Designing a minibinder for a TonB C-terminal domain protein

A phenylalanine, set between an arginine and a lysine on a beta strand of the target, lay at the heart of this binding site. The target was a TonB C-terminal domain-containing protein from Flavobacteriaceae, possibly a single domain of it, and the binder had 93 residues. Every structure and binding outcome described here came from computation, with no experimental measurement.

Target sequence: MYRIIFLFSIVLLTSCNYFEQKKVYSEDLVEEELKSISFNDVDDFPSFENCDDISNKADRKRCFETTLISHVNTYLTEQTIIVSKDLTDTVSITFEVAKTGDIEIVEVDMNSESRLQIDALDSLIHHSIKTLPKIYPAIKRGQAVKTRFKLPIVIDIKT

Starting binder: QKITFSFPMLEFFQGGGDFSDEELGEILKELFKNLDDDQLERLIKRVERELAAVEDDDDLDEEQRRFYRRYYRRVLRFIRRHLRRVRRRKRRQ

Computed backbone of the complex, before any changes:
Amino acid sequence: MYRIIFLFSIVLLTSCNYFEQKKVYSEDLVEEELKSISFNDVDDFPSFENCDDISNKADRKRCFETTLISHVNTYLTEQTIIVSKDLTDTVSITFEVAKTGDIEIVEVDMNSESRLQIDALDSLIHHSIKTLPKIYPAIKRGQAVKTRFKLPIVIDIKT
Amino acid sequence: QKITFSFPMLEFFQGGGDFSDEELGEILKELFKNLDDDQLERLIKRVERELAAVEDDDDLDEEQRRFYRRYYRRVLRFIRRHLRRVRRRKRRQ
Repeated sequence: MYRIIFLFSIVLLTSCNYFEQKKVYSEDLVEEELKSISFNDVDDFPSFENCDDISNKADRKRCFETTLISHVNTYLTEQTIIVSKDLTDTVSITFEVAKTGDIEIVEVDMNSESRLQIDALDSLIHHSIKTLPKIYPAIKRGQAVKTRFKLPIVIDIKT
Repeated sequence: QKITFSFPMLEFFQGGGDFSDEELGEILKELFKNLDDDQLERLIKRVERELAAVEDDDDLDEEQRRFYRRYYRRVLRFIRRHLRRVRRRKRRQ
């Protein structure tokens, strides 16, 4: 008798919780899902084909970063840049990878002295990505999605 | 002349993973399909509070704030359009 009463009490408690969850289910769960959709961590970051063999998410992200950086660095170091005086700046490039994998530069932020001293730098930065290998876009909730990221470049020129 | 390039790590935006208007619309259509007009009205008020909270969130930088502002405005536009459709159907029945 005592164990039967205890089991009925457990059932009653779980029934109450089920009813409460069901009562607030619709718009509360929808609001939480809207927040989940807005949360911006991707399941997979953008990637190059040379990163396909890497299974760890953080290591694949690092592979994308280093591959992109190496490409831009190689391109810029091959260019002739002439300035009239010493120059130090951090140039910030905002990239956007479309869901198709196409990459674009959205913004190049550099101080006005750098722009005056290195007329072609903006153009060189834009050209640096034209020879990139194919980019596979980020994946979120099973869909290819647009991503945006910033690449800082510290430029130091000594005459 | 000596030129040095140094590359600190990339900074992915917290607002990364942006859906197109078409993709977001398909997701939202599925998400709202079983909500009635009263539930949609309550949801609108909740999303309006979230949009207002974006402006007061000190943890967001300017890019993140712009992303969430745009996101919640897109969601509100869709809910309001969907609510009008639901009410139109209800009047016909």

That phenylalanine was Phe149. The binder's extended N-terminal segment made backbone hydrogen bonds along the target from Lys146 to Lys158, while its helices covered the target helix running from Ser26 to Ser38. Each trial made replacements in the best design so far and was judged against it.

Trial 1 was M9I+L10S+Y71V+V75P. Binder Met9 had only grazed the target, Leu10 had touched target Glu65, Ile69, Phe149 and Leu151, and binder Tyr71 and Val75 had both met target Leu34. Predicted binding was much weaker. The new Ile9 reached target Ile69 and Pro152, but binder Ser10 made no lasting contact and Val71 lost the tyrosine's hydrogen bond to the target backbone. Proline, which lacks an amide hydrogen, may also have disturbed the binder's third helix.

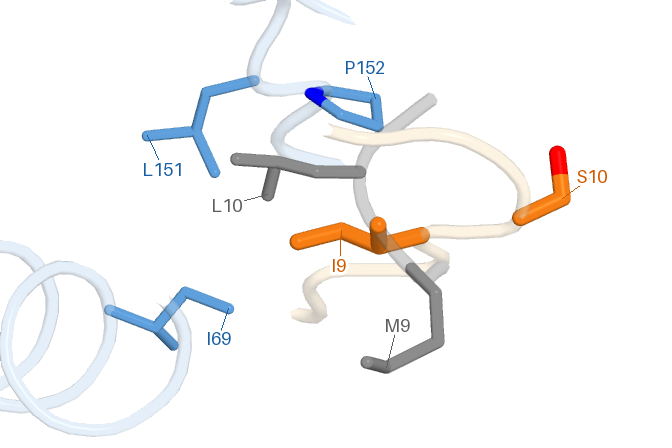
L10S and M9I near target Ile69, Leu151 and Pro152, with the old binder overlaid on the new pose, old side chains gray, new ones orange and target residues blue. The close-ups each come from a single predicted structure, whose polar contacts are dashed; some don't hold up in repeat predictions, and the text doesn't count them.

Trial 2 was K2R+R42L+Y71M+Y72E. Binder Lys2 had paired with target Lys158, and binder Arg42 had formed a salt bridge with target Glu27. Binder Tyr71 had rested against target Ile37 and Ser38, while its neighbor Tyr72 made little contact. The variant was predicted to bind far worse. It could not be placed reliably, so its contacts offered no explanation.

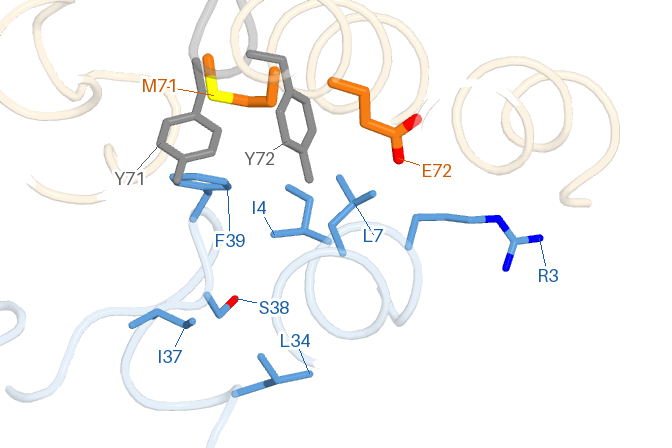
Y71M and Y72E, with target residues including Leu34, Ile37, Ser38 and Phe39.

Trial 3 combined Q1N+G15P+F19D+E50I. Binder Gln1 had hydrogen-bonded to target Ile81 and Val83, and binder Gly15 had brushed target Asn40. Binder Phe19 had covered a patch around target Ile37 and Val145, and binder Glu50 had formed a salt bridge with target Lys35. Predicted binding was reduced. The new Asp19 gained a salt bridge to target Lys140, and the new Pro15 touched target Lys146 and Thr147. These gains perhaps failed to repay the lost aromatic packing, terminal hydrogen bonds and original salt bridge.

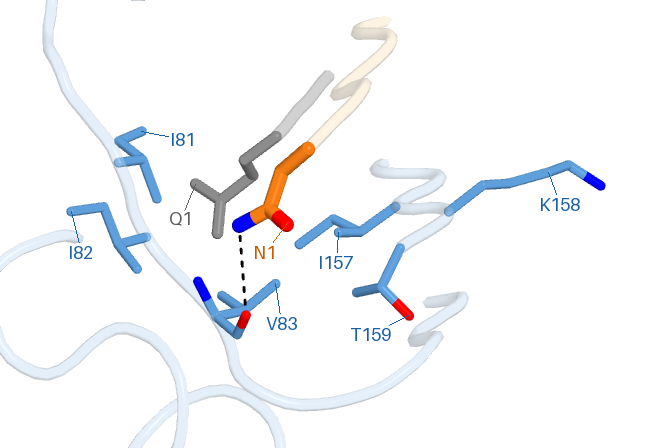
Q1N beside target Ile81, Ile82, Val83 and Ile157 to Thr159.

Trial 4 was L10G+F13L. Both old side chains had touched target Phe149, and binder Phe13 had also made a backbone hydrogen bond with target Arg148. The pair was predicted to be deleterious. The new Leu13 lay against target Lys61, Glu65 and Phe149, and backbone bonds to target Arg148 and Lys150 were lost, suggesting poorer strand pairing.

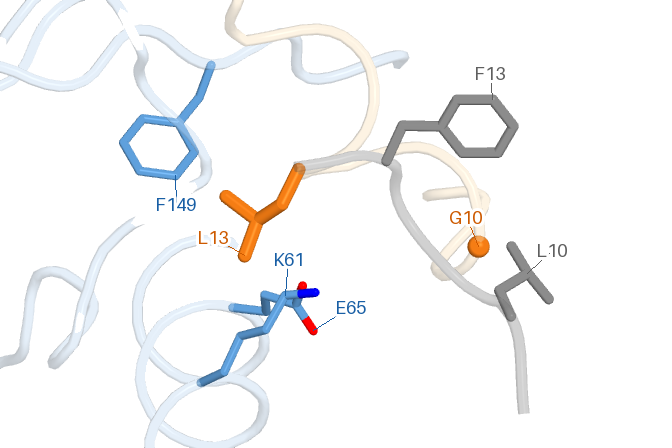
F13L and L10G near target Lys61, Glu65 and Phe149, with the old binder overlaid on the new pose.

Trial 5 made F7L+G17S+S20W. Binder Phe7 had sat among target Ile69, Val72, Asn73, Leu151 and Ile153. Binder Gly17 had paired with target Lys146, and binder Ser20 had skimmed target Lys99. Predicted binding was greatly reduced, and the binder's position was uncertain. Losing the ring between the target's helix and strand was one possible cause.

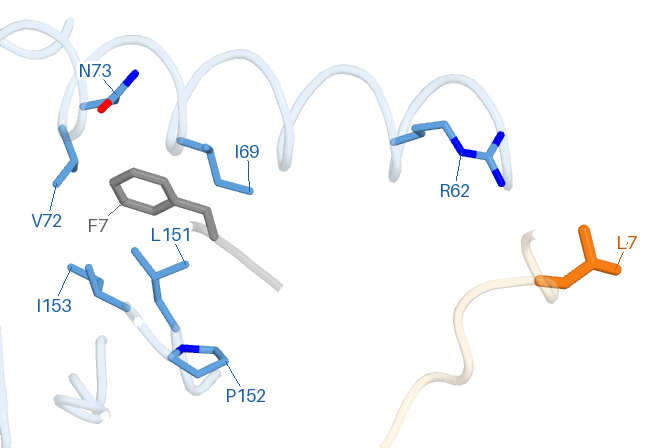
F7L near target Ile69, Val72, Asn73, Leu151 and Ile153, with the variant overlaid on the earlier pose.

Trial 6 was Q1I+F19Y+L28F. Binder Gln1 had bonded to the target backbone, Phe19 had touched target Ile37, Lys140, Arg141, Gln143 and Val145, and binder Leu28 had just reached target Leu34. The set was predicted to destabilize the complex severely. No dependable arrangement emerged, leaving the cause unresolved.

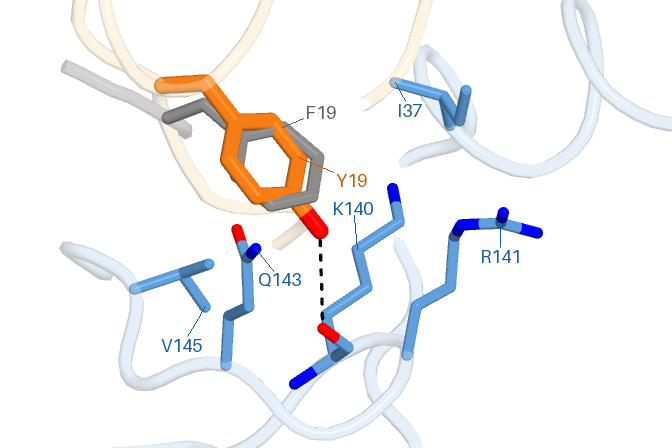
F19Y with target Ile37, Lys140, Arg141, Gln143 and Val145.

Trial 7 was F7I+E11D+F13W. Binder Phe7 had occupied the groove beside target Ile69, while binder Glu11 and Phe13 had paired with target Lys150 and Arg148, respectively. Predicted binding was weaker. The new Ile7 no longer reached target Val72 or Asn73, and the new Asp11 gained a salt bridge with target Lys61 but approached the like-charged Glu65. Binder Trp13 lay against target Val42 and Phe45. Both backbone bonds disappeared, which may have compounded the thinner packing in the groove.

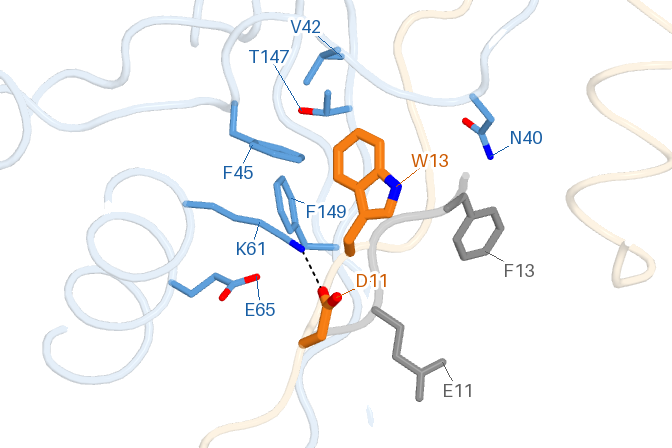
F13W and E11D near target Val42, Phe45, Lys61, Glu65 and Phe149, with the old binder overlaid on the new pose.

Trial 8 was L10D+N34G. Binder Leu10 had touched target Glu65, Ile69, Phe149 and Leu151, whereas binder Asn34 had no consistent partner. Predicted binding was improved, and both replacements were carried forward. Neither new residue held a contact, but the neighbors rearranged. Binder Met9 reached target Ile69, and binder Phe12 reached target Glu65 and Phe95 and took over the backbone bond to Lys150. A better loop shape may have helped, although serine and glycine at position 10 had appeared in losing sets, so removing the leucine was not a sufficient explanation.

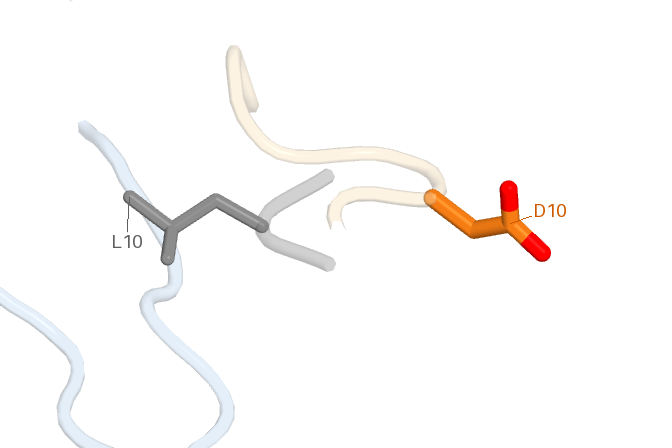
L10D, with the old binder overlaid on the new pose and no target residue near enough to draw.

Trial 9 combined F13S+G15I+Y72W. Binder Phe13 had by then settled against target Asp41, Phe45, Thr147 and Phe149. Binder Gly15 had paired with target Arg148, and binder Tyr72 had grazed target Lys35 and Ser38. The variant was predicted to bind better and became the best design so far. The new Ser13 made the backbone bond to target Lys150. Binder Ile15 kept its backbone bond while adding packing against target Arg148 and Phe149, and binder Trp72 covered target Leu34, Lys35 and Ser38. Isoleucine suits a strand better than glycine, and tryptophan offers a broader face than tyrosine, so either could have contributed.

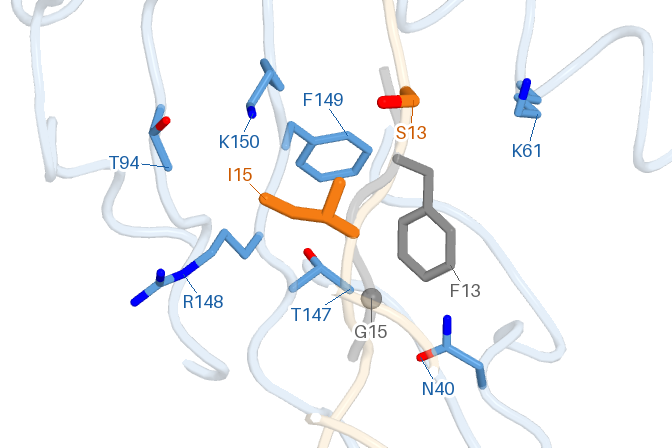
F13S and G15I with target residues including Thr147, Arg148, Phe149 and Lys150.

Trial 10 was I3L+F12L+K33L. Binder Ile3 had touched target Ile81 and Ile157, binder Phe12 had nestled among target Glu65, Ile69, Phe95, Phe149 and Leu151, and binder Lys33 had no regular contact. Predicted binding was far weaker. The new Leu3 kept the same partners, and Leu12 stayed in the pocket, trading target Ile69 for Phe64 and Leu68. The contacts explained little, though a pocket lined with phenylalanines may prefer an aromatic ring.

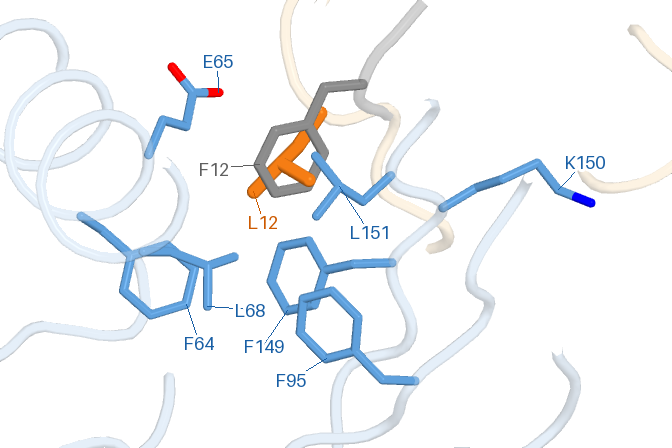
F12L among target Phe64, Glu65, Leu68, Phe95, Phe149 and Leu151.

Trial 11 was K2Y+F7V+G34N+L35I. Binder Lys2 had paired with target Lys158, binder Phe7 had filled its groove, Gly34 had no steady partner, and Leu35 had touched target Val30. The combination was predicted to be strongly deleterious. The new Tyr2 and Ile35 preserved their contacts, but Val7 touched only target Ile69 and Leu151. As with leucine and isoleucine there, a smaller side chain probably filled the groove poorly, although restoring binder Asn34 could also have mattered.

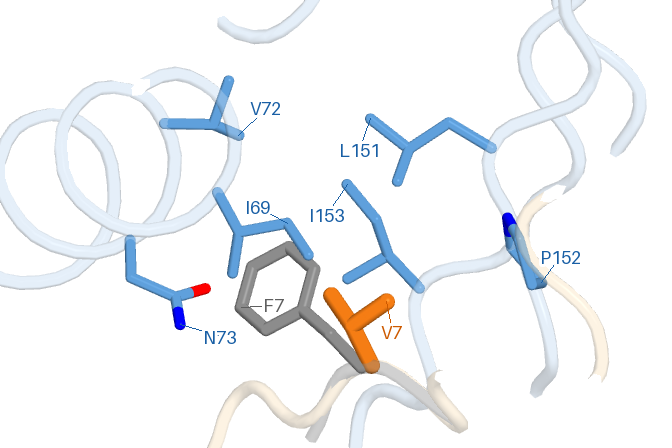
F7V with target Ile69, Val72, Asn73 and Leu151 to Ile153.

Trial 12 made Q1G+Q14L+G17P+D18V. Binder Gln1 had bonded to target Ile81 and Val83, and binder Gln14 had bonded to target Asn40 while touching Phe45 and Phe149. The backbones of binder Gly17 and Asp18 had bonded to target Lys140 and Lys146, respectively. Predicted binding was stronger, and all four replacements were kept. The new Leu14 lay among target Asn40, Asp41, Val42, Phe45, Thr147 and Phe149. Binder Pro17 rested on target Lys140, and binder Val18 retained the backbone bond and added packing against target Lys146. Added nonpolar contact plausibly outweighed the lost hydrogen bonds, but no replacement was tested alone.

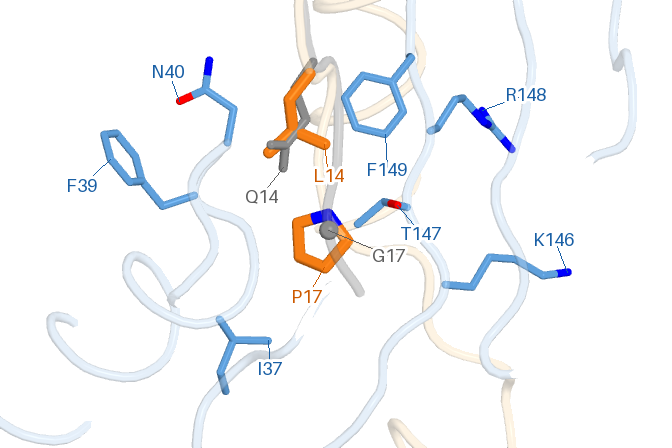
Q14L and G17P near target Ile37, Phe39, Asn40 and Lys146 to Phe149.

Trial 13 was K2Y+T4I+E63T. Binder Lys2 and Thr4 had paired with target Lys158 and Asp156, and binder Glu63 had formed a salt bridge with target Arg148 close to the like-charged Glu107. Predicted binding was essentially unchanged, and the set was not kept. Both backbone bonds survived, as expected of bonds that use no side-chain atoms. The new Thr63 gave up an attraction and a repulsion, which may have cancelled.

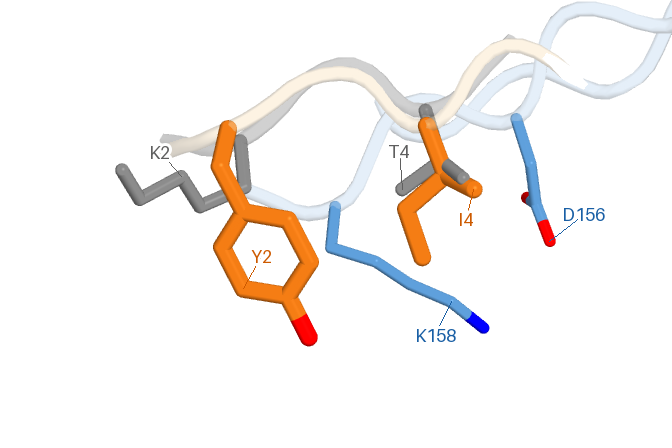
K2Y and T4I opposite target Asp156 and Lys158.

Trial 14 was V18M+E63A. Binder Val18 had paired with target Lys146, and binder Glu63 had sat near target Arg148 and Glu107. The pair was predicted to be about neutral, so the best design so far stood. The new Met18 kept the backbone bond and extended to target Glu96 and Arg148, while binder Ala63 lost contact. Extra packing against these charged residues apparently added little or was offset.

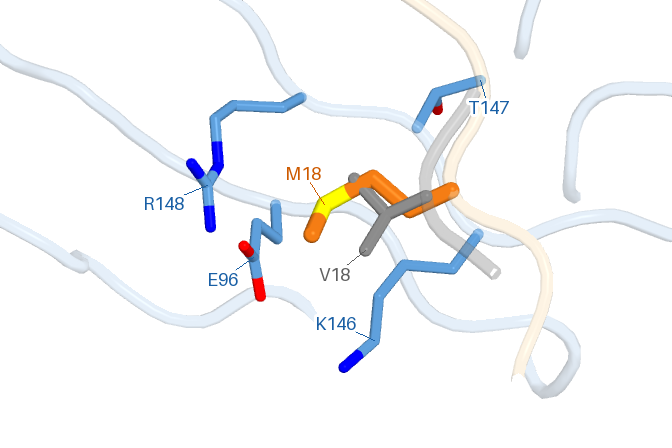
V18M with target Glu96, Lys146, Thr147 and Arg148.

Trial 15 combined K2G+L14F+P17V+F67T. Binder Lys2 had paired with target Lys158, and binder Leu14 had filled the hollow by target Phe45. Binder Pro17 had touched target Lys140, and binder Phe67 had brushed target Ser38 and Arg148. The variant was predicted to bind worse. The new Val17 and Thr67 gained hydrogen bonds to target Ser38 and Arg148, but binder Phe14 lost touch with target Asn40, Asp41 and Val42. The ring may have fitted poorly, or glycine may have loosened the first strand.

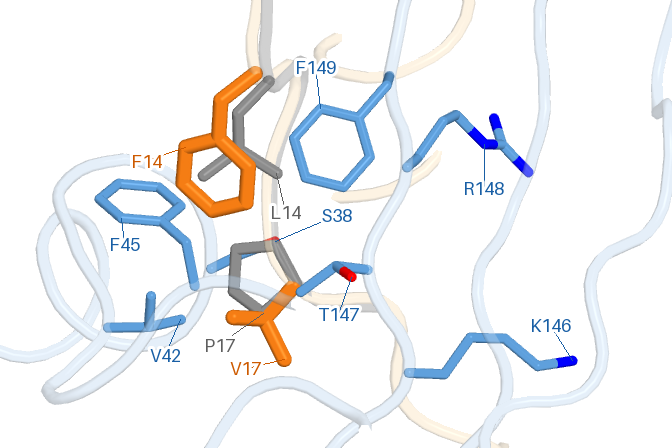
L14F and P17V with target residues including Ser38, Val42, Phe45, Thr147 and Phe149.

Trial 16 was P8M+G16N+L43H. Binder Pro8 had touched target Pro152 and Val154, binder Gly16 had paired with target Arg148, and binder Leu43 had lain against target Glu27, Val30 and Glu31. The set was predicted to destabilize the complex greatly. The new Met8 and His43 added hydrogen bonds to target Pro152 and Glu31, yet binder Arg46 lost its salt bridge to that glutamate. A polar ring between the helices, or the loss of proline's rigidity, might have been responsible.

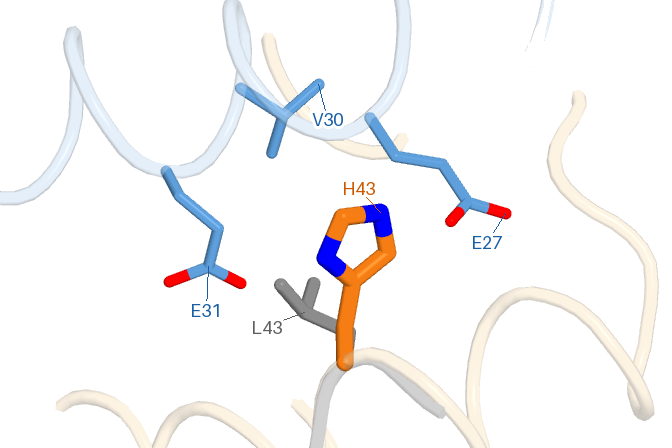
L43H against target Glu27, Val30 and Glu31, with the old binder overlaid on the new pose.

The overall best design came from trial 12 and carried Q1G+L10D+F13S+Q14L+G15I+G17P+D18V+N34G+Y72W. It was predicted to bind far better than the start, and its interface was modelled with confidence.

Final binder: GKITFSFPMDEFSLIGPVFSDEELGEILKELFKGLDDDQLERLIKRVERELAAVEDDDDLDEEQRRFYRRYWRRVLRFIRRHLRRVRRRKRRQ

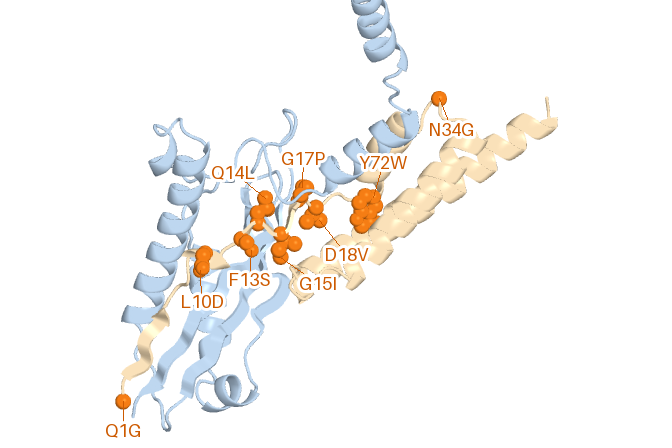
The final complex, with the target pale blue, the binder pale orange and side chains that differ from the start as orange spheres.

The predictions favored a binder that paired its backbone along target Lys146 to Lys158 and filled the neighboring hollows with nonpolar side chains. On the binder, that meant Ile3 and Phe5 on the first strand, aromatic rings at 7 and 12, and aliphatic residues at 14 and 15 around target Phe149, accompanied by binder Ser13, Pro17 and Val18. Against the target helix, they favored nonpolar cover from binder Phe19, Leu31, Phe32, Leu43, Tyr71, Trp72 and Val75, with binder Arg42 and Arg46 meeting target Glu27, Asp28 and Glu31. Binder positions 4, 18 and 63 appeared tolerant. The predictions disfavored sets that shrank binder Phe7 or Phe12, enlarged Leu14, replaced Phe19 or Tyr71, made position 43 polar or put proline in the third helix, although each of these lessons rested on replacements made in combination.